Nanobody variants against a PilZ domain-containing protein

The target was a PilZ domain-containing protein from unclassified Acidobacteriota.

Target sequence: MHNSEGRFIRSGFHRASRYPFAASIELTDVQSDRLLSARTTNLGLFGCYVHTTGPFPAGTKVSLRITHGGTSVAALGKVAHCNQNSGMGIAFTSIEPLSKAILEKWLASLRTG

Starting nanobody, numbered sequentially along its chain: QVQLVESGGGLVQAGGSLRLSCAASGRTFSTYGMGWFRQAPGKERESVAAISGFSGKTHYADSVKGRFTISRDNSKNTVYLQMNSLKPEDTAVYYCAAAIGGGRLRPSWYDYWGQGTQVTVSS

The two are predicted to dock like this:
Amino acid sequence: MHNSEGRFIRSGFHRASRYPFAASIELTDVQSDRLLSARTTNLGLFGCYVHTTGPFPAGTKVSLRITHGGTSVAALGKVAHCNQNSGMGIAFTSIEPLSKAILEKWLASLRTG
Amino acid sequence: QVQLVESGGGLVQAGGSLRLSCAASGRTFSTYGMGWFRQAPGKERESVAAISGFSGKTHYADSVKGRFTISRDNSKNTVYLQMNSLKPEDTAVYYCAAAIGGGRLRPSWYDYWGQGTQVTVSS
Repeated sequence: MHNSEGRFIRSGFHRASRYPFAASIELTDVQSDRLLSARTTNLGLFGCYVHTTGPFPAGTKVSLRITHGGTSVAALGKVAHCNQNSGMGIAFTSIEPLSKAILEKWLASLRTG
Repeated sequence: QVQLVESGGGLVQAGGSLRLSCAASGRTFSTYGMGWFRQAPGKERESVAAISGFSGKTHYADSVKGRFTISRDNSKNTVYLQMNSLKPEDTAVYYCAAAIGGGRLRPSWYDYWGQGTQVTVSS
């Protein structure tokens, strides 16, 4: 079996690989339209972590846009957990179709680089 | 993917009214924030109005507040711009735009754009 990350032995499991990834992210709480601009610290196929001292509460539904290298990934998500004064984990719930190829390309380059 | 088609443009006298429509094709229209933008020849594209997908909150450029109203009908996958008290400086090509989530008065926020509809306001 090909092992690109060493974690593949649990493939198909509800966890996926996360990679260090610092990029600009804009999030919107979809109920209140409150905007938060911050930076990611990691990225995976199903989510990311956002560094901020003002995280949204767990359960908050968000729309988001991550920008890296002149391209962007847009998605709907949910705050899976938050840690006051450090950040929040975002689980993606729907990735914009045009963004899916971009996200996969970013992740492929992170695995090799 | 989302396709957007604007309609309702035309020639109108100053002081008149016009209603633009933007029909969206594709699923999940209700999850998209929508915006109207305009561009006159030789000028940068400017924001006009925006409406959020979930909350329905609206935003307007100062130059159109009190005169223009953005609204949406999710059952028809359509967003509207009602333009009242039109002035010659409102002459432009008007574009509809969409992005997942909230509506914003910033063109770079949007992934999908229509082809535009011409509005000409004569004195």

All structures and effects on binding were computed, not measured.

What I100L did, in the prediction, was boost binding. In the binder's CDR3 loop, isoleucine had rested on target L76 alone, whereas leucine also reached target A75 and E96. Branching farther from the backbone probably suited this partly hydrophobic surface. The variant became the reference, the best design so far and the base for further replacements.

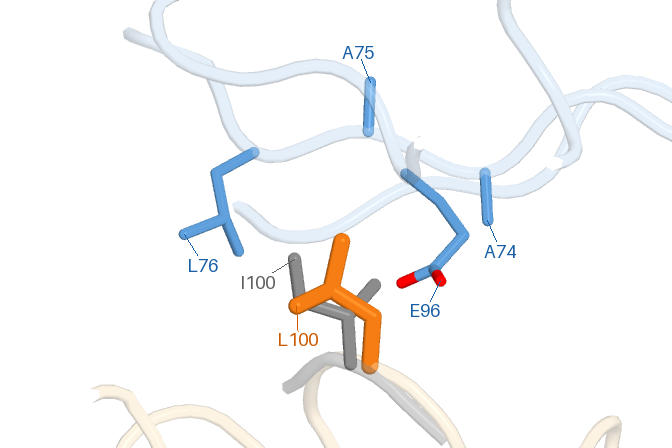
I100L beside target A74, A75, L76 and E96, with the old side chain gray, the new one orange and target residues blue. The close-ups each come from a single predicted structure, whose polar contacts are dashed; the description keeps to bonds found in a majority of the models.

Predicted engagement of the target by the F54W variant waned. Both rings, in CDR2, lay against target V30 and L76. The larger indole found no new partner and may have fitted less comfortably, though the contacts alone did not explain the loss. F54 stayed.

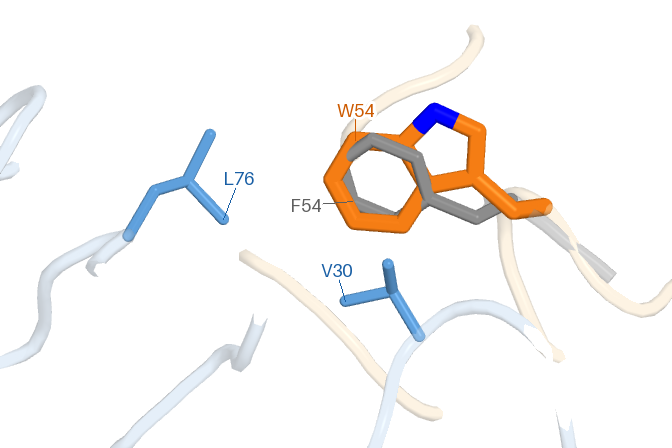
F54W with target V30 and L76.

The computed change in binding for S52F was a large decrease. This CDR2 serine had hydrogen-bonded to target D33, which phenylalanine could only lean against. The pose shifted and binder K57 lost touch with D33, suggesting that a bulky nonpolar ring was a poor neighbor for the carboxylate. Serine was kept.

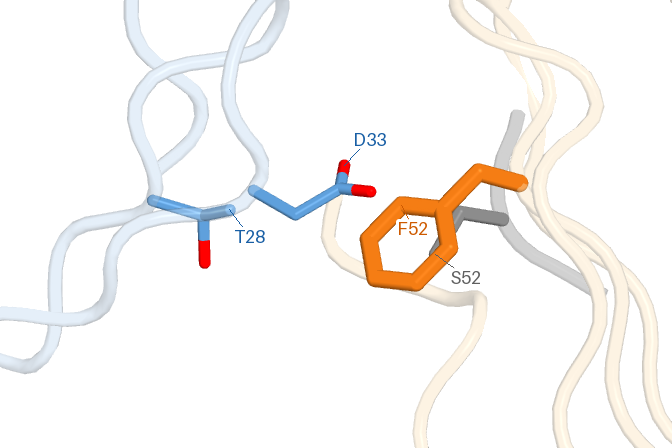
S52F with target T28 and D33.

Relative to the reference, P107E seemed to leave modeled complex formation unaffected. Neither residue at this CDR3 position made lasting contact with the target. Binder L100 additionally reached target A74, to no evident benefit, and the replacement was not adopted.

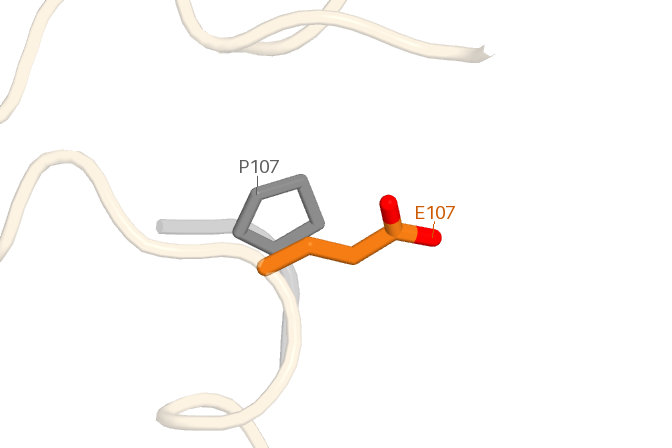
P107E, with no target residue near enough to draw.

Judged against the reference, W109D conferred essentially no change in predicted binding. The CDR3 tryptophan had covered target E26 and R65. Aspartate preserved the backbone hydrogen bond to R65 but put a negative charge beside E26, and binder S52 lost its bond to target D33. The contacts did not reveal why this was tolerated. W109 remained.

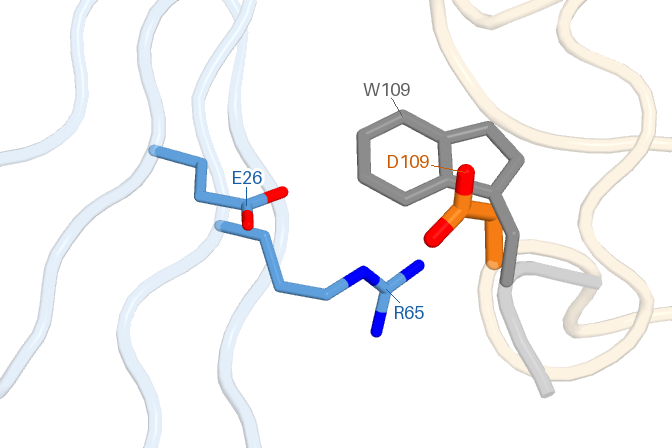
W109D with target E26 and R65.

What R104P did was strengthen predicted binding. The CDR3 arginine's hydrogen bond to target T28 disappeared, proline made no steady contact, and binder Y32 stopped resting on target E96. However, binder L100 and G102 gained backbone hydrogen bonds to target S63, and binder W109 reached target L64. Proline restricts the backbone and may have settled the loop against that strand. This variant became the reference.

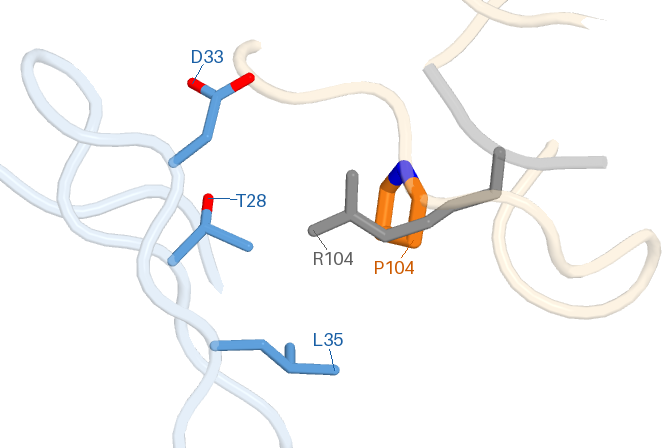
R104P with target T28, D33 and L35.

Modeled engagement of the target weakened with Y110L. The CDR3 tyrosine had only grazed target R65, and leucine had no steady partner. Despite some new packing elsewhere, binder S52 and H59 lost hydrogen bonds to target D33, and binder L100 lost its backbone bond to target S63. The tyrosine, which was retained, may have helped shape the binding loops.

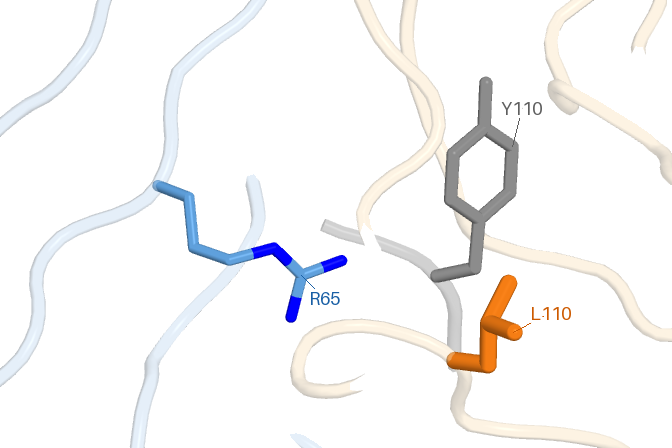
Y110L with target R65.

For K57R, the computed change in binding was negligible. The CDR2 lysine had lain against target S32 and D33, and arginine touched only D33. Either long, positive side chain apparently served beside this acidic residue, and the reference kept lysine.

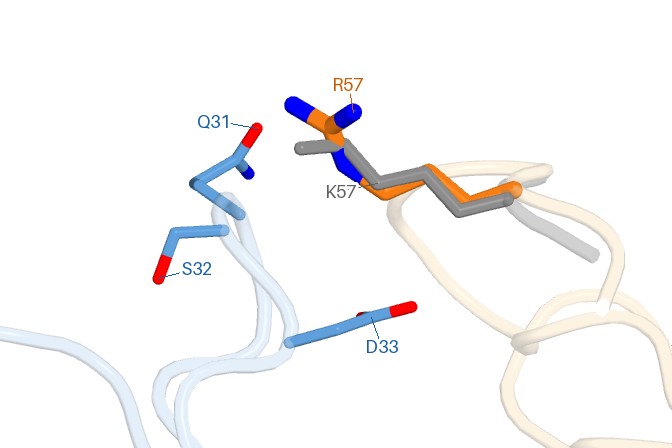
K57R with target Q31, S32 and D33.

Compared with the reference, S55G appeared to disfavor complex formation in the model. Serine in CDR2 had touched target Q31 and hydrogen-bonded to target D33. Glycine did neither, and the backbone bond from binder L100 to target S63 also went. The missing hydroxyl was a likely cause, so S55 appeared useful; it stayed.

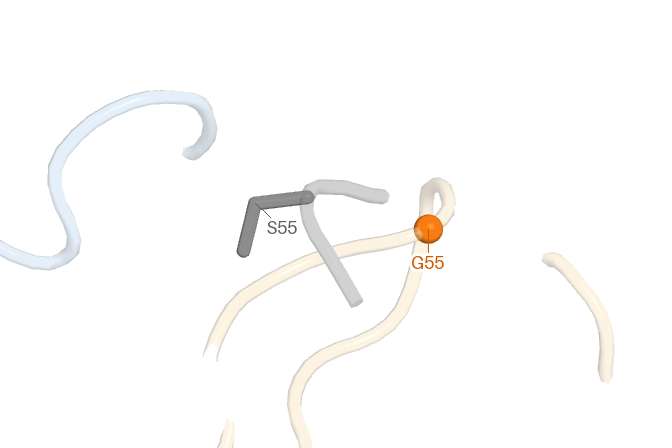
S55G, with the old binder laid onto the new pose and no target residue near enough to draw.

Against the reference, W109R conferred greatly diminished predicted binding. Tryptophan had spread across target E26, S63, L64 and R65. Arginine formed a salt bridge with E26 but sat near the like charge of R65, giving up both the packing and the backbone hydrogen bond to R65. One ion pair apparently could not repay those losses, and the variant was dropped.

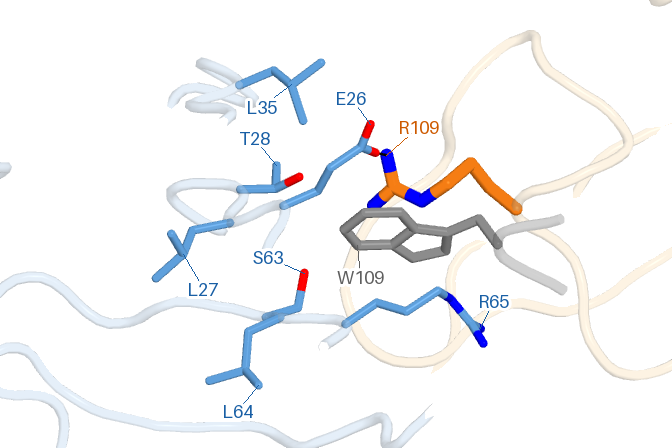
W109R with target residues including E26, S63, L64 and R65.

What G101E did was sharply reduce predicted binding. This CDR3 glycine had just brushed target S63 and L76, and with glutamate no reliable pose emerged. There may have been no room for a charged side chain, or the loop may have needed glycine's flexibility. G101 was kept.

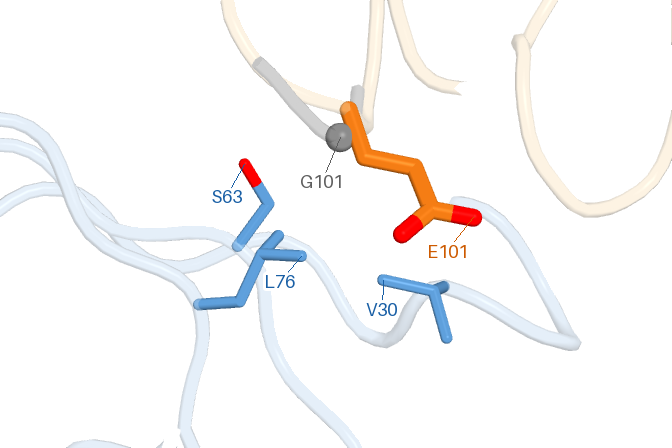
G101E with target V30, S63 and L76.

Computed engagement of the target by the L100V variant fell steeply. Valine still touched target L76 and E96 but lost A75 and the backbone bond to S63. Binder R27 and Y112 also stopped packing against target P97 and E96, respectively. Like the original isoleucine, valine branches close to the backbone, and it probably lacked leucine's reach. Leucine stayed.

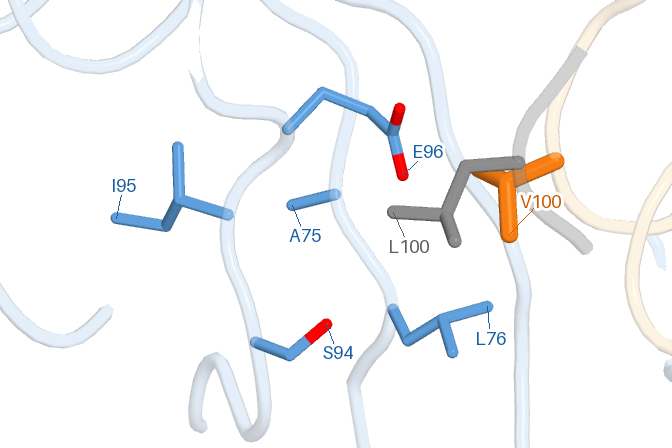
L100V with target A75, L76, S94, I95 and E96.

The predicted change in binding for S55K was a decrease. Lysine maintained contact with target Q31 but lost the hydrogen bond to target D33 and formed no salt bridge in its place. Together with S55G, this suggested that a short, well-placed hydroxyl mattered more than an opposite charge. The reference was unchanged.

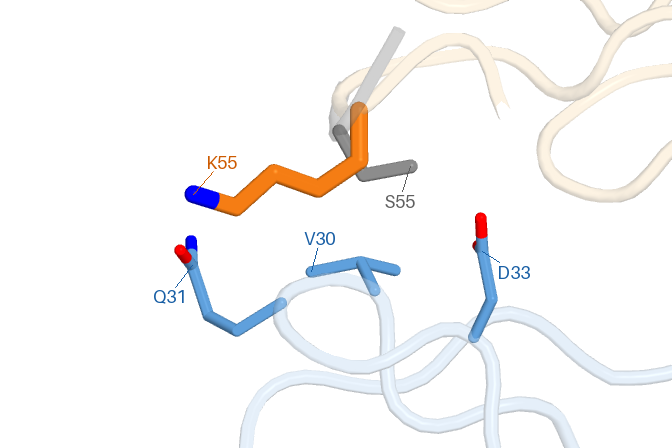
S55K with target V30, Q31 and D33.

Relative to the reference, L100R seemed to strongly disfavor modeled complex formation. Arginine added a hydrogen bond to target S94 and a salt bridge with target E96, but left target A75. Contacts elsewhere rearranged, and although some appeared, binder S55 and G102 lost their bonds to target D33 and S63, respectively. Of the four residues tried here, only leucine reached A75, hinting that fit outweighed charge pairing. It was retained.

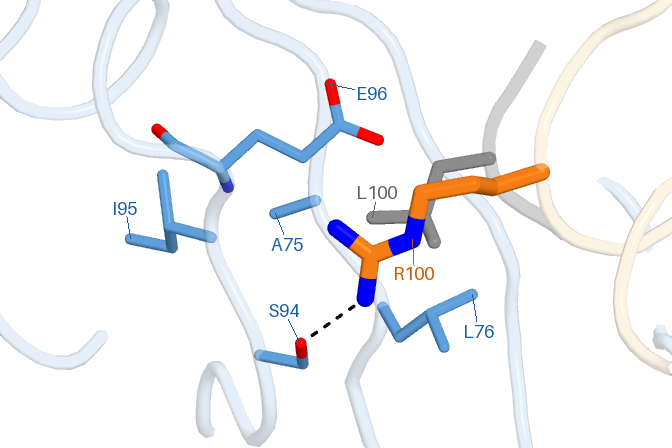
L100R with target A75, L76, S94, I95 and E96.

Judged against the reference, D111W conferred much weaker predicted binding. The CDR3 aspartate had formed a salt bridge with target R65, despite lying near the acidic target E96. Tryptophan instead spread over target R65, S72, A74 and E96, while binder S55 lost its bond to target D33. The ion pair was probably worth more than the added surface, and D111 remained.

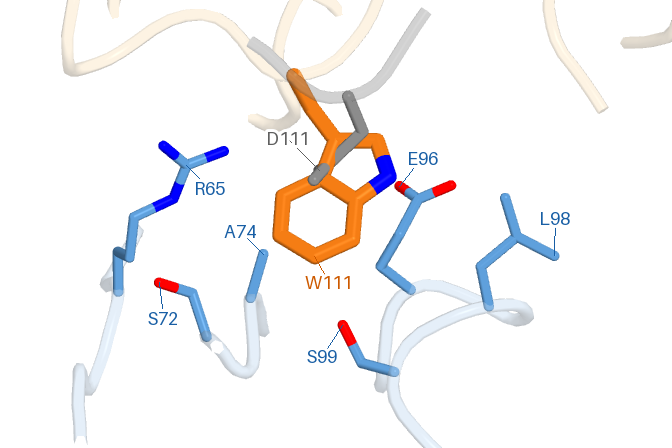
D111W with target residues including R65, S72, A74 and E96.

What S52H did, basically, was leave predicted binding as it was. Histidine preserved the hydrogen bond to target D33 and also rested against it, while binder H59 lost its own bond there. The contrast with phenylalanine suggested that a ring was acceptable if it could hydrogen-bond. The reference kept serine.

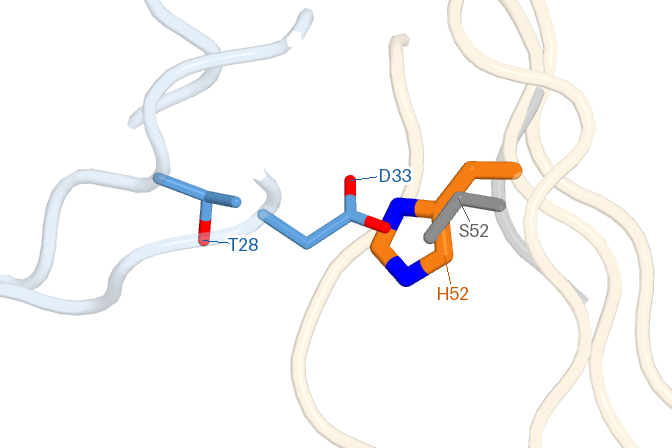
S52H with target T28 and D33.

Predicted engagement of the target by the W109L variant waned markedly. Leucine touched target E26 and R65 but lost S63, L64 and the backbone bond to R65. Binder G102 also lost its bond to target S63. Arginine had likewise broken the R65 bond, whereas aspartate, tolerated in an earlier reference, had preserved it, so backbone placement may have mattered more than hydrophobicity. Tryptophan stayed.

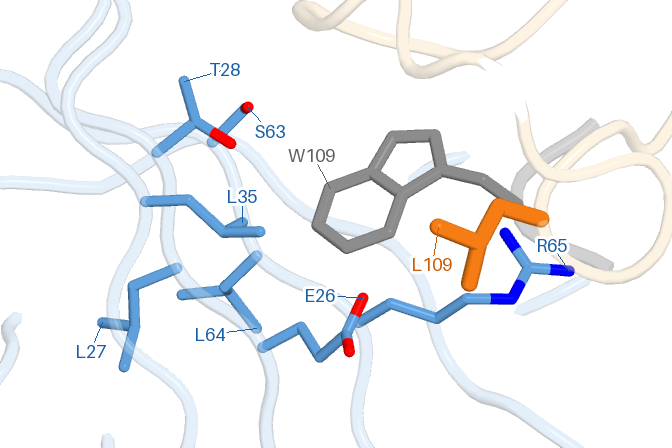
W109L with target residues including E26, S63, L64 and R65.

For R106D, the computed change in binding was a large decrease. The CDR3 arginine had formed a salt bridge with target E26, and the aspartate variant could not be placed on the target with confidence. Turning an attraction into a repulsion was a plausible cause. R106 was kept.

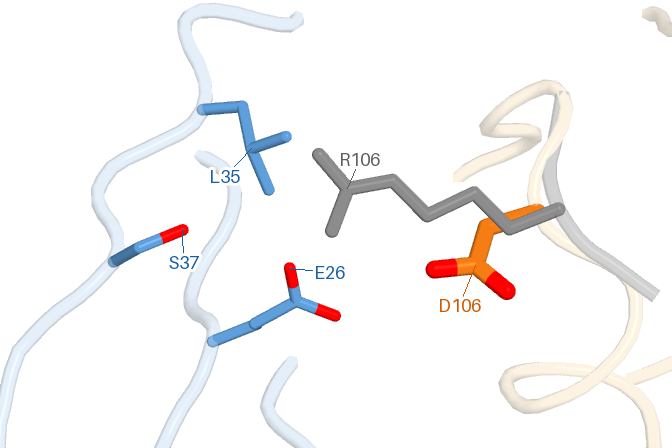
R106D, with the variant laid onto the earlier design's pose beside target E26, L35 and S37.

Relative to the reference, which now carried R104P, a repeat of P107E seemed to favor modeled complex formation. Position 107 again had no steady partner before or after, but binder R106 now lay against target L35 and binder S108 gained a backbone hydrogen bond to target R65. Binder L100 lost its bond to target S63. Removing this proline may have let the loop settle differently once P104 was present. The variant became the reference.

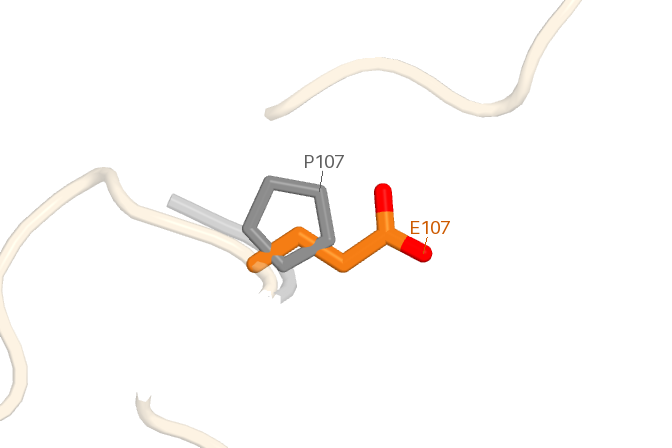
P107E, with no target residue close enough to show.

The best design overall combined I100L, R104P and P107E. It had a confidently modeled interface and was predicted to bind far better than the starting nanobody.

Final sequence: QVQLVESGGGLVQAGGSLRLSCAASGRTFSTYGMGWFRQAPGKERESVAAISGFSGKTHYADSVKGRFTISRDNSKNTVYLQMNSLKPEDTAVYYCAAALGGGPLRESWYDYWGQGTQVTVSS

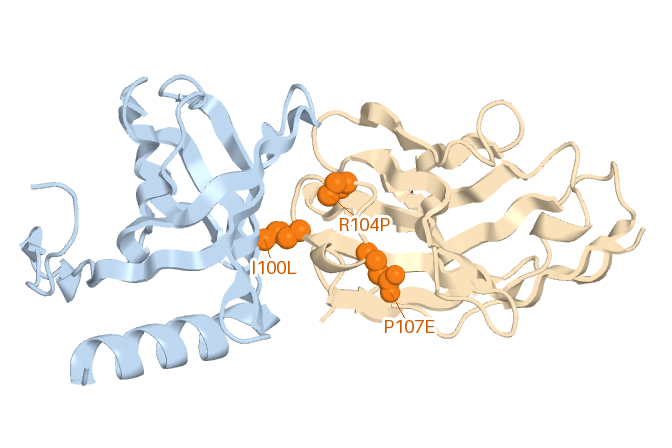
The whole final complex, with the target pale blue, the binder pale orange and the side chains from I100L, R104P and P107E as orange spheres.

The predictions favored a binder that laid CDR3 across the target's strands, with leucine at 100 against target A75 and L76, glycine at 101, and tryptophan at 109 spanning target E26 to T28 and S63 to R65 with its backbone bond intact. They favored complementary charges, binder R106 for target E26 and binder D111 for target R65. Binder P104, E107 and Y110 appeared to help indirectly, probably through loop shape, with E107 helping only once P104 was in place.

In CDR2, the predictions favored hydrogen-bond donors around target D33: serine or histidine at 52 and serine at 55, alongside binder H59 and either lysine or arginine at 57. Binder F54 covered target V30 and L76, while outside CDR2, binder Y32 and Y112 hydrogen-bonded to target E96. The models argued against a nonpolar ring at binder position 52, tryptophan at 54 or 111, loss of the hydroxyl at 55, valine or arginine at 100, acidic residues at 101 or 106, and leucine or arginine at 109. New salt bridges did not improve predicted binding when they came at the cost of existing packing and hydrogen bonds.